The target was a pyridoxamine 5'-phosphate oxidase N-terminal domain-containing protein from an unclassified Methanothrix.

Target sequence, possibly a single domain: MTDDGKMYQFLNKEYISLETYKRSGKGVATPVWFVIDGDRIFIRSYANSGKVKRMRNNPNVRVAPSDALGRPHGLPIKGKAIRVDGDDEIHVSQLLYRKYGLMKMSFDLWGAIKQLDWAVFAIEI

Starting nanobody, numbered sequentially along the chain: DVQLQASGGGSVQAGGSLRLSCVASQNIFKDSIAGWYRQVPGSQRERVALIHPSFILYAGSVEGRFTISRDNAKNSIYLQMNNLKPEDSAVYYCRAQLFRSYWGQGTQVTVSS

Backbone model:
Amino acid sequence: MTDDGKMYQFLNKEYISLETYKRSGKGVATPVWFVIDGDRIFIRSYANSGKVKRMRNNPNVRVAPSDALGRPHGLPIKGKAIRVDGDDEIHVSQLLYRKYGLMKMSFDLWGAIKQLDWAVFAIEI
Amino acid sequence: DVQLQASGGGSVQAGGSLRLSCVASQNIFKDSIAGWYRQVPGSQRERVALIHPSFILYAGSVEGRFTISRDNAKNSIYLQMNNLKPEDSAVYYCRAQLFRSYWGQGTQVTVSS
């Protein structure tokens, strides 16, 4: 499979199924929002979520295009999750806003009211 | 990394005014939810005002008296506080959030009766 083929299935998709792994090796898959920038996929999740803890302990993940219920619509691909901070945060936030619009704004407002933080990861496939 | 610096606090008599400023080290406010929060000892930090390009939201206790604003050219947000009351006394913190929260160090506001 070529690197071009790996990214192609994610074009024009609303969600990915992100599978992260417990210490036991068991996988947990959830649908997440994502954006593509060049050859990288970016996702965000609440900073105190189980998937963020799992990716910090084990950065190996699997991703596939997904519907909002988490049903995968493509071949899962292995990836490595890398925490994103700093300058990339501004760019990723702009991409998420373009893609998800008012829905992103609504979740961001709720998070600010509840003083909840988000974490951003780049998924390299 | 983003750093926030809050300033403009001080002591005033009830009915007075103060203007708080918060300067960011990077141009973060134009795309973030930013705002002011306050905390008195022994209490949880409470939201005072939020600003985003598409909306402004105030706590009910300050609406009509406080005005939040943003100046993207100066990488700053402000809180104009008018008709101050003793119950407004607190440490005021600015915050910017794209994903994680960035907090200023706080600035003390003291309103004497």

All structures and effects on binding here came from computer prediction, and none was measured.

## Variant 1

Carrying R95K+R100H+S101M, the binder was predicted to bind worse than the template, the best design so far and at this point the starting nanobody. In the binder's CDR3 loop, Arg100 had made a backbone-to-backbone hydrogen bond with the target's Trp118. His100 gave this up and bonded to the target's Asp117 instead. Met101 kept the backbone bond to Asp117 but lost serine's side-chain bond, while Lys95 only grazed the target. Framework hydrogen bonds from the binder's Tyr37 and Arg45 also disappeared, and these losses probably outweighed the gains.

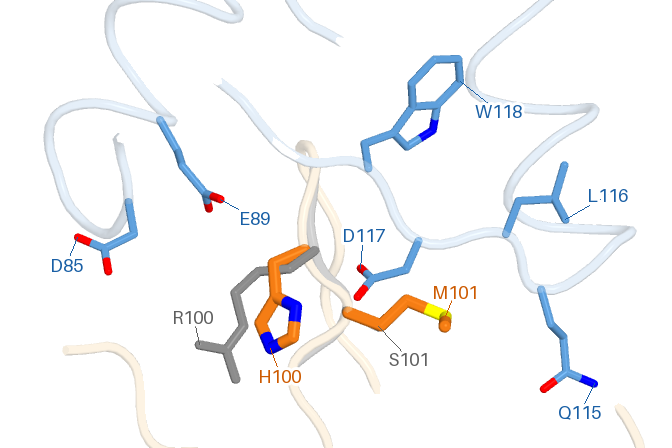
R100H and S101M near the target's Asp117 and Trp118, with old side chains gray, new ones orange and target residues blue. Throughout, dashed lines are the polar contacts of just the one model drawn; only those that persist from model to model count as bonds in the text.

## Variant 2

R95E+F99W+S101Y: a far worse binder, by prediction. The binder's Phe99 had nestled among the target's Arg44, Glu89, Val92, Ser93, Leu96, Trp118 and Val120. Tryptophan may have been too bulky for that pocket, but the variant could not be placed reliably on the target, so the cause stayed open.

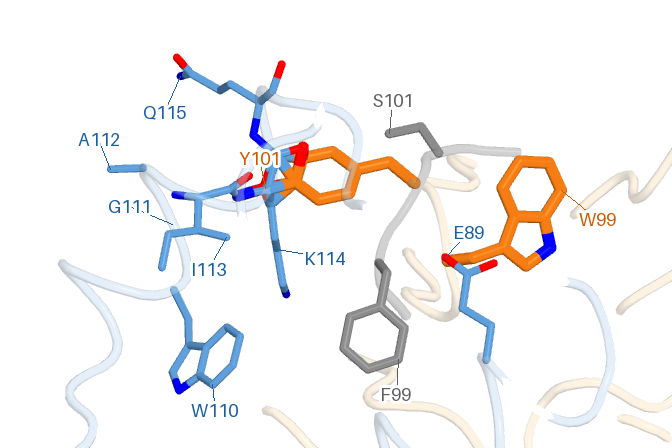
F99W and S101Y with the target's Glu89 and the stretch from Trp110 to Gln115.

## Variant 3

There was reason to expect that K30F+L98V+F99I+S101K made binding much weaker. The binder's Leu98 had rested against the target's Glu89, Ile90 and Ser93, beside the pocket holding binder residue 99. Shrinking both side chains might have loosened the fit, although no dependable complex emerged to show it.

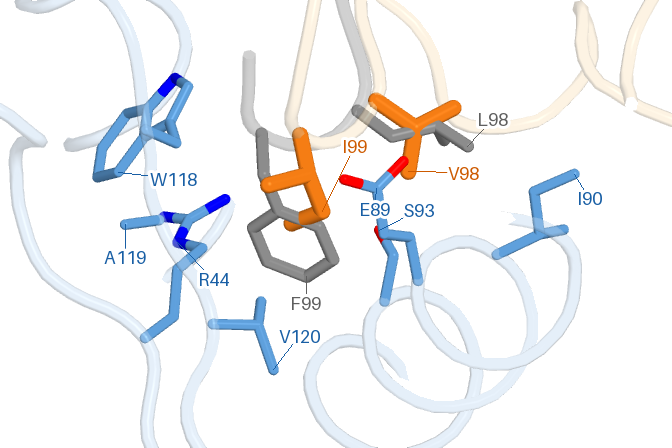
F99I and L98V near the target's Glu89, Ile90, Ser93 and Trp118.

## Variant 4

For D31K+L50S+L98I+F99S, the predicted binding outlook was strongly negative. The changes removed the binder's Asp31, which had hydrogen-bonded to the target's Gln94, and replaced the pocket-filling ring with a small polar serine. Either could have hurt, and the binder's position was too uncertain to say more.

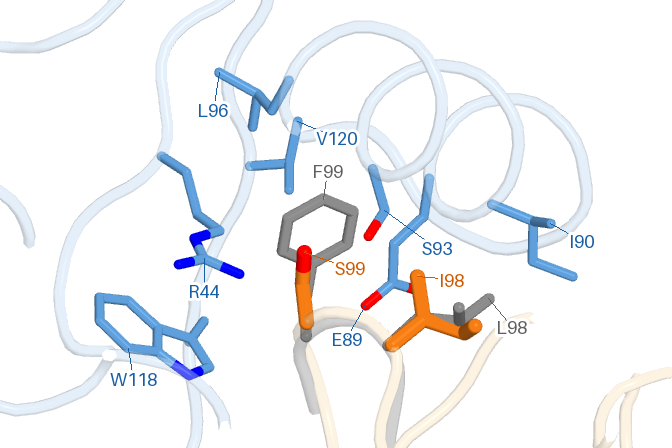
F99S and L98I with the target's Ile90, Ser93, Leu96 and Val120.

## Variant 5

Adding R100H alone was expected to make binding weaker. As in the first variant, the backbone bond from binder residue 100 to the target's Trp118 vanished, and here histidine merely brushed the surface. New contacts from the binder's Leu50 and Arg95 did not compensate. A side chain could evidently influence how the neighbouring backbone met the target's strand.

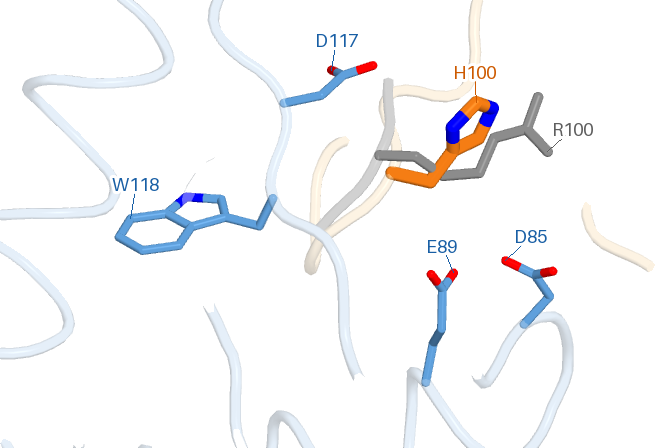
R100H beside the target's Glu89, Asp117 and Trp118.

## Variant 6

Predicted binding by the F99Y variant trailed far behind that of the template. Yet the binder's Tyr99 kept phenylalanine's contacts and added a hydrogen bond to the backbone of the target's Ser93, so the contacts alone did not explain the drop. One possibility was that the hydroxyl crowded the largely nonpolar pocket, or cost more to strip of water than its bond repaid.

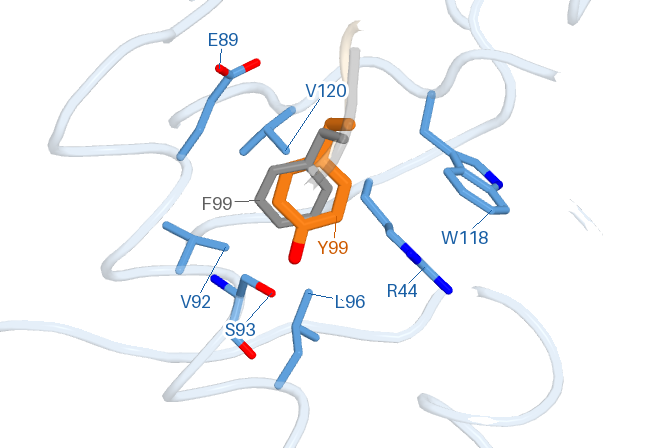
F99Y among the target's Val92, Ser93, Leu96, Trp118 and Val120.

## Variant 7

Carrying D31K+F99L+Y102R, the binder was predicted to bind about as well as the template, which stayed in place. Its Leu99 filled much the same pocket but no longer engaged the target's Trp118, and its Lys31 lost the bond to the target's Gln94. Several CDR3 bonds along the target's Leu116 to Trp118 went too. In return, the binder's Arg102 formed a salt bridge with the target's Glu89, where tyrosine had offered a hydrogen bond. Gains and losses may have cancelled.

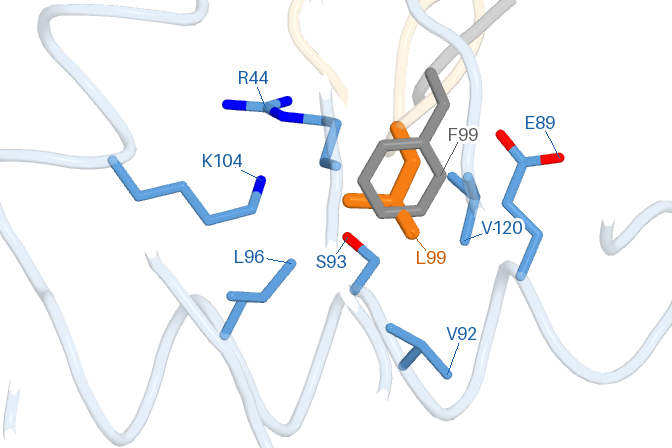
F99L with the target's Arg44, Glu89, Val92, Leu96 and Val120.

## Variant 8

K30L+R95I+F99L+S101D: a much poorer binder in the prediction, with no trustworthy placement. Leucine at binder position 99 had just been tolerated, which cast suspicion on its new companions. The binder's Ser101 had bonded to the target's Asp117, so an aspartate there could have brought like charges together.

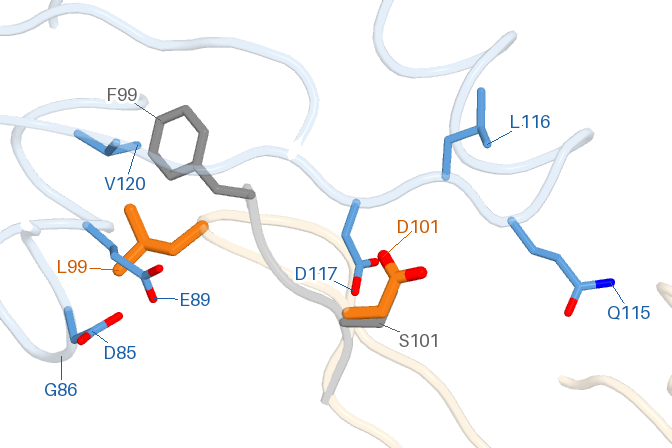
F99L and S101D laid onto the template's pose, near the target's Glu89, Asp117 and Val120.

## Variant 9

There was reason to expect that I33W+F55G+R100N+S101H weakened binding. The binder's Ile33 had lain against the target's Asp108, Leu109 and Ala112. Tryptophan gained a bond to the backbone of the target's Met105 but left Ala112. Glycine at binder position 55 gave up phenylalanine's hydrophobic contact with Met105 and Leu109, while the binder's Asn100 and His101 lost the bonds to the target's Trp118 and Asp117. The cost could have come from either region.

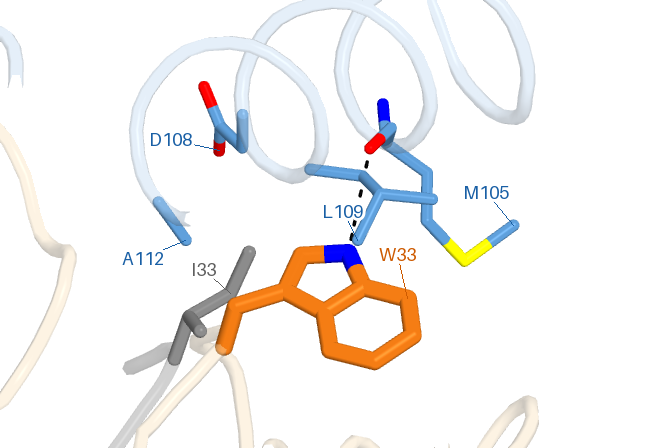
I33W against the target's Met105, Asp108, Leu109 and Ala112.

## Variant 10

For P53F, the predicted binding outlook was positive, and this variant became the template. Pro53, in the binder's CDR2, had made no lasting contact, whereas phenylalanine reached the target's Tyr97. Bringing the two aromatic rings together plausibly buried more nonpolar surface. The binder's His52 also gained contact with the target's Leu109, though the framework's Tyr37 and Arg45 lost contacts. Because the change came alone, it could take the credit.

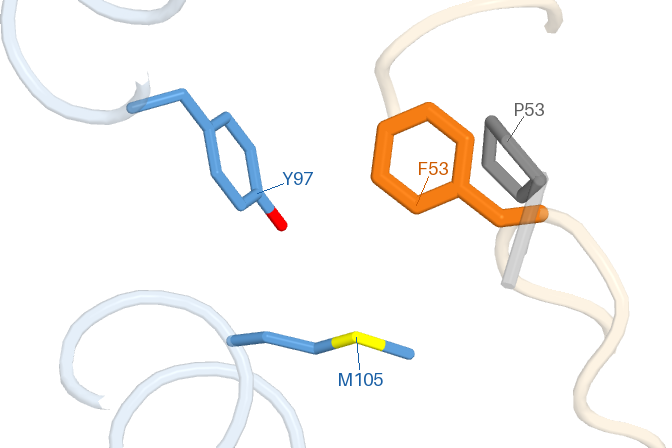
P53F beside the target's Tyr97 and Met105.

## Variant 11

Adding F53S+F99S+S101D+Y102S was expected to make binding far weaker than the new template's. Serines replaced the binder's aromatic residues at the target's Tyr97, in the pocket and beside the target's Glu89. That removed much hydrophobic surface, a plausible cause, but the modelled complex was too doubtful to confirm it.

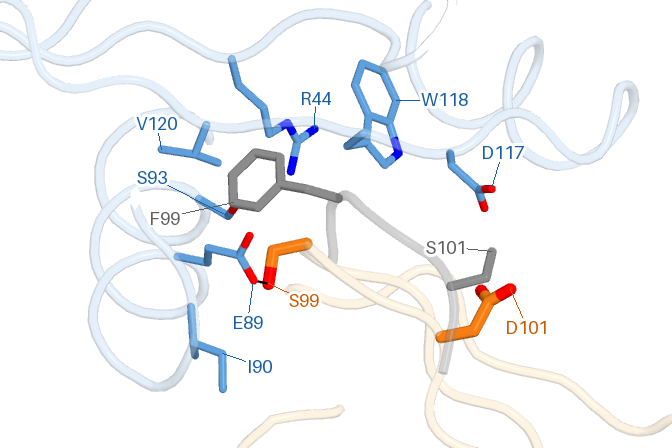
F99S and S101D near the target's Glu89, Ser93, Asp117 and Trp118.

## Variant 12

Predicted binding by the D31I+L50I+F53W+F99W variant fell far short of the template's. Tryptophans replaced the binder's phenylalanines at the target's Tyr97 and in the pocket. As with the earlier Trp99 variant, no convincing arrangement was found, which was consistent with crowding without proving it.

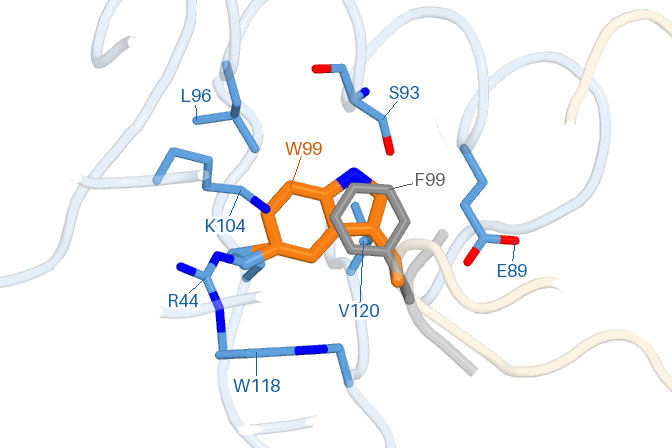
F99W with the target's Arg44, Ser93, Leu96, Trp118 and Val120.

## Variant 13

Carrying only F99V, the binder was predicted to bind far worse than the template, and its placement was unreliable. Valine was hydrophobic but much shorter than phenylalanine. With the rest of the binder unchanged, it presumably could not replace the ring's reach toward the target's Val92 and Leu96.

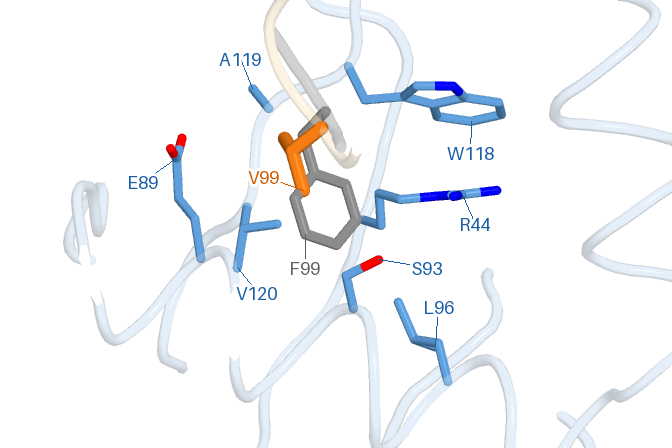
F99V near the target's Leu96, Trp118, Ala119 and Val120.

## Variant 14

L98A: a far weaker binder, as modelled. In this template the binder's Leu98 had leaned on the target's Glu89 and Ile90, while alanine only skimmed the target's Ser93. The binder's Ile28 moved into contact with Ile90, but apparently could not make up the difference while Phe99 remained in the loop.

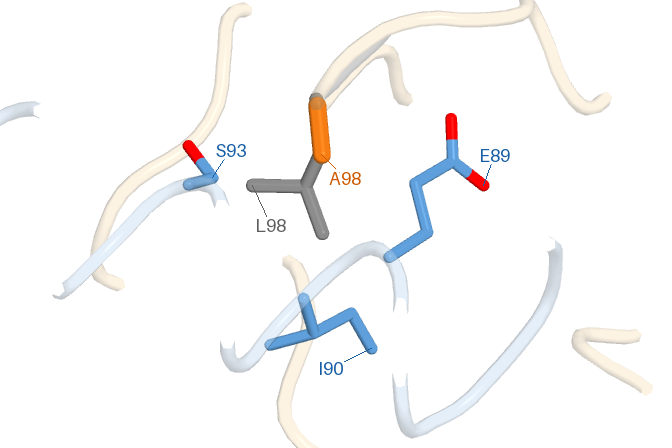
L98A beside the target's Glu89, Ile90 and Ser93.

## Variant 15

There was reason to expect that L50I+F53L+F99L+Y102F made binding much weaker. The binder lost its rings at the target's Tyr97 and in the pocket, along with the hydroxyl that had bonded to the target's Glu89. Unlike the seventh variant, it had no Arg102 to accompany Leu99. Without a credible bound structure, these effects could not be separated.

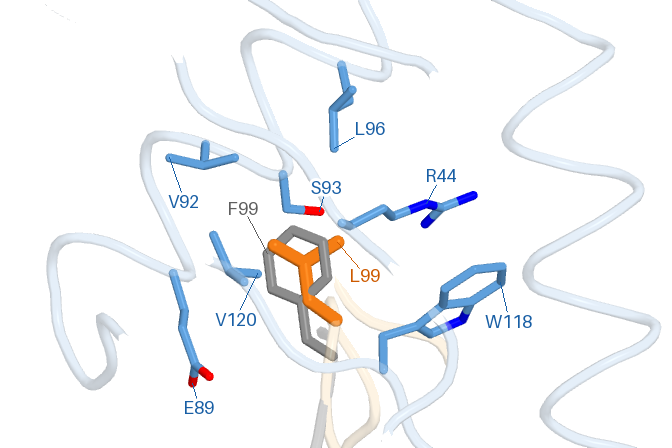
F99L among the target's Glu89, Val92, Leu96 and Trp118.

## Variant 16

For I33V+H52L+L98A+F99V, the predicted binding outlook was positive, and it became the template, even though L98A and F99V had each done badly alone. The binder's Ala98 now touched the target's Ile90 and made a backbone hydrogen bond to Ser93. Its Val99 left the deeper pocket residues and lay along the target's Glu89, Trp118, Ala119 and Val120, keeping the backbone bond to Trp118. Shortening both neighbours may have let the loop settle closer.

Meanwhile, the binder's Leu52 traded histidine's hydrogen bond to the target's Tyr97 for nonpolar contact, while staying against Met105 and Leu109. Its Val33 retained only the contact with the target's Ala112, and its Tyr37 regained the bond to that residue's backbone. The gain belonged to the combination.

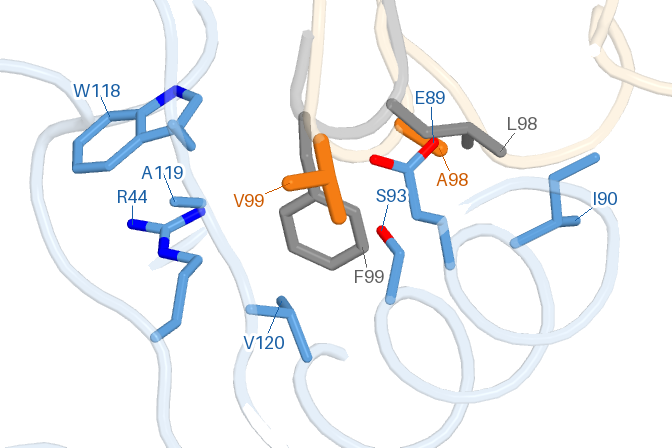
F99V and L98A with the target's Ile90, Ser93, Trp118, Ala119 and Val120.

## Variant 17

Adding D31F+L52F+A98L was expected to make binding far weaker. The binder's Phe31 exchanged the hydrogen bond to the target's Gln94 for contact with Tyr97, and its Phe52 extended to the target's Asp108. Restoring the binder's Leu98 removed the backbone bond to the target's Ser93, and the binder's Ile28 and Tyr37 lost their contacts. The larger side chains may have disturbed the close fit, despite touching more of the target themselves.

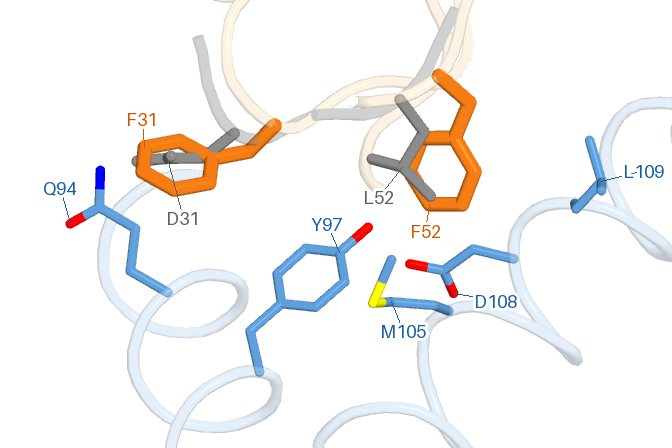
L52F and D31F near the target's Gln94, Tyr97, Met105 and Leu109.

## Variant 18

Predicted binding by the A34M+R100K+S101A variant surpassed that of the template, and these changes were kept. The binder's Met34, like alanine before it, made no steady contact. Its Lys100 stayed positively charged but only grazed the target's Glu89, where arginine had rested. Its Ala101 kept the backbone bond to the target's Asp117 and dropped the side-chain bond. The changed residues thus offered no clear explanation. The benefit may have been indirect, since the binder's Asn27, Asp31 and Arg47 gained contacts with the target's Asp87, Tyr97 and Ile113, respectively, although other contacts were lost.

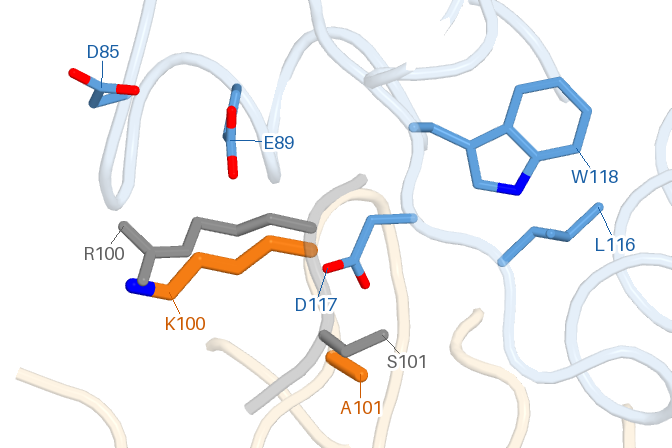
R100K and S101A near the target's Glu89, Asp117 and Trp118.

## What the predictions favored

The best design carried I33V+A34M+H52L+P53F+L98A+F99V+R100K+S101A. It was predicted to bind far better than the starting nanobody, with a confidently modelled interface.

Final sequence: DVQLQASGGGSVQAGGSLRLSCVASQNIFKDSVMGWYRQVPGSQRERVALILFSFILYAGSVEGRFTISRDNAKNSIYLQMNNLKPEDSAVYYCRAQAVKAYWGQGTQVTVSS

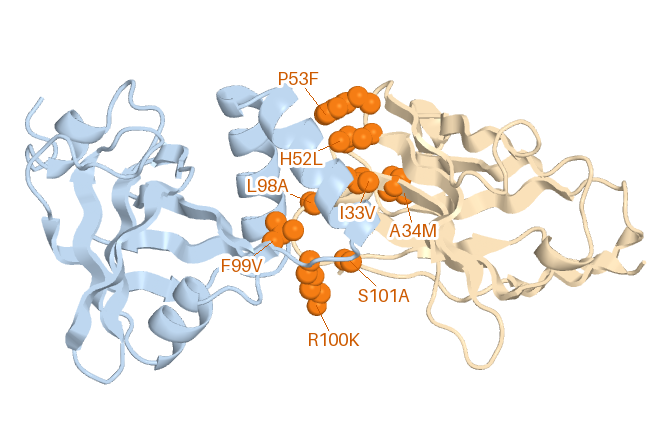
The final complex, with the target pale blue, the binder pale orange and side chains that differ from the start as orange spheres.

The predictions favored hydrophobic CDR2 side chains over the target's helical patch of Tyr97, Met105 and Leu109. The binder's Phe53 was the one improvement shown in isolation, and Leu52 and Phe55 accompanied it there. Nearby, the binder's small Val33 met the target's Asp108 and Ala112, while its framework Tyr37 and Arg45 hydrogen-bonded to Ala112 and Gln115.

In CDR3, the predictions favored a close fit along the target's Leu116 to Val120, with hydrogen bonds from the binder's Gln97 and the backbones of its Val99 and Ala101. Binder positions 98 and 99 were best treated as a nonpolar pair: leucine with phenylalanine served at first, and alanine with valine served later, alongside Val33 and Leu52. Shrinking just one was heavily penalized.

The predictions argued against tyrosine at binder position 99 and histidine at 100. Less certainly, because they came only with other changes, they argued against tryptophan or serine at 99, aspartate at 101, and added bulk at 31, 52 and 98 once the loop had been trimmed. Throughout, the fit of neighbouring residues seemed a better guide than any extra contact.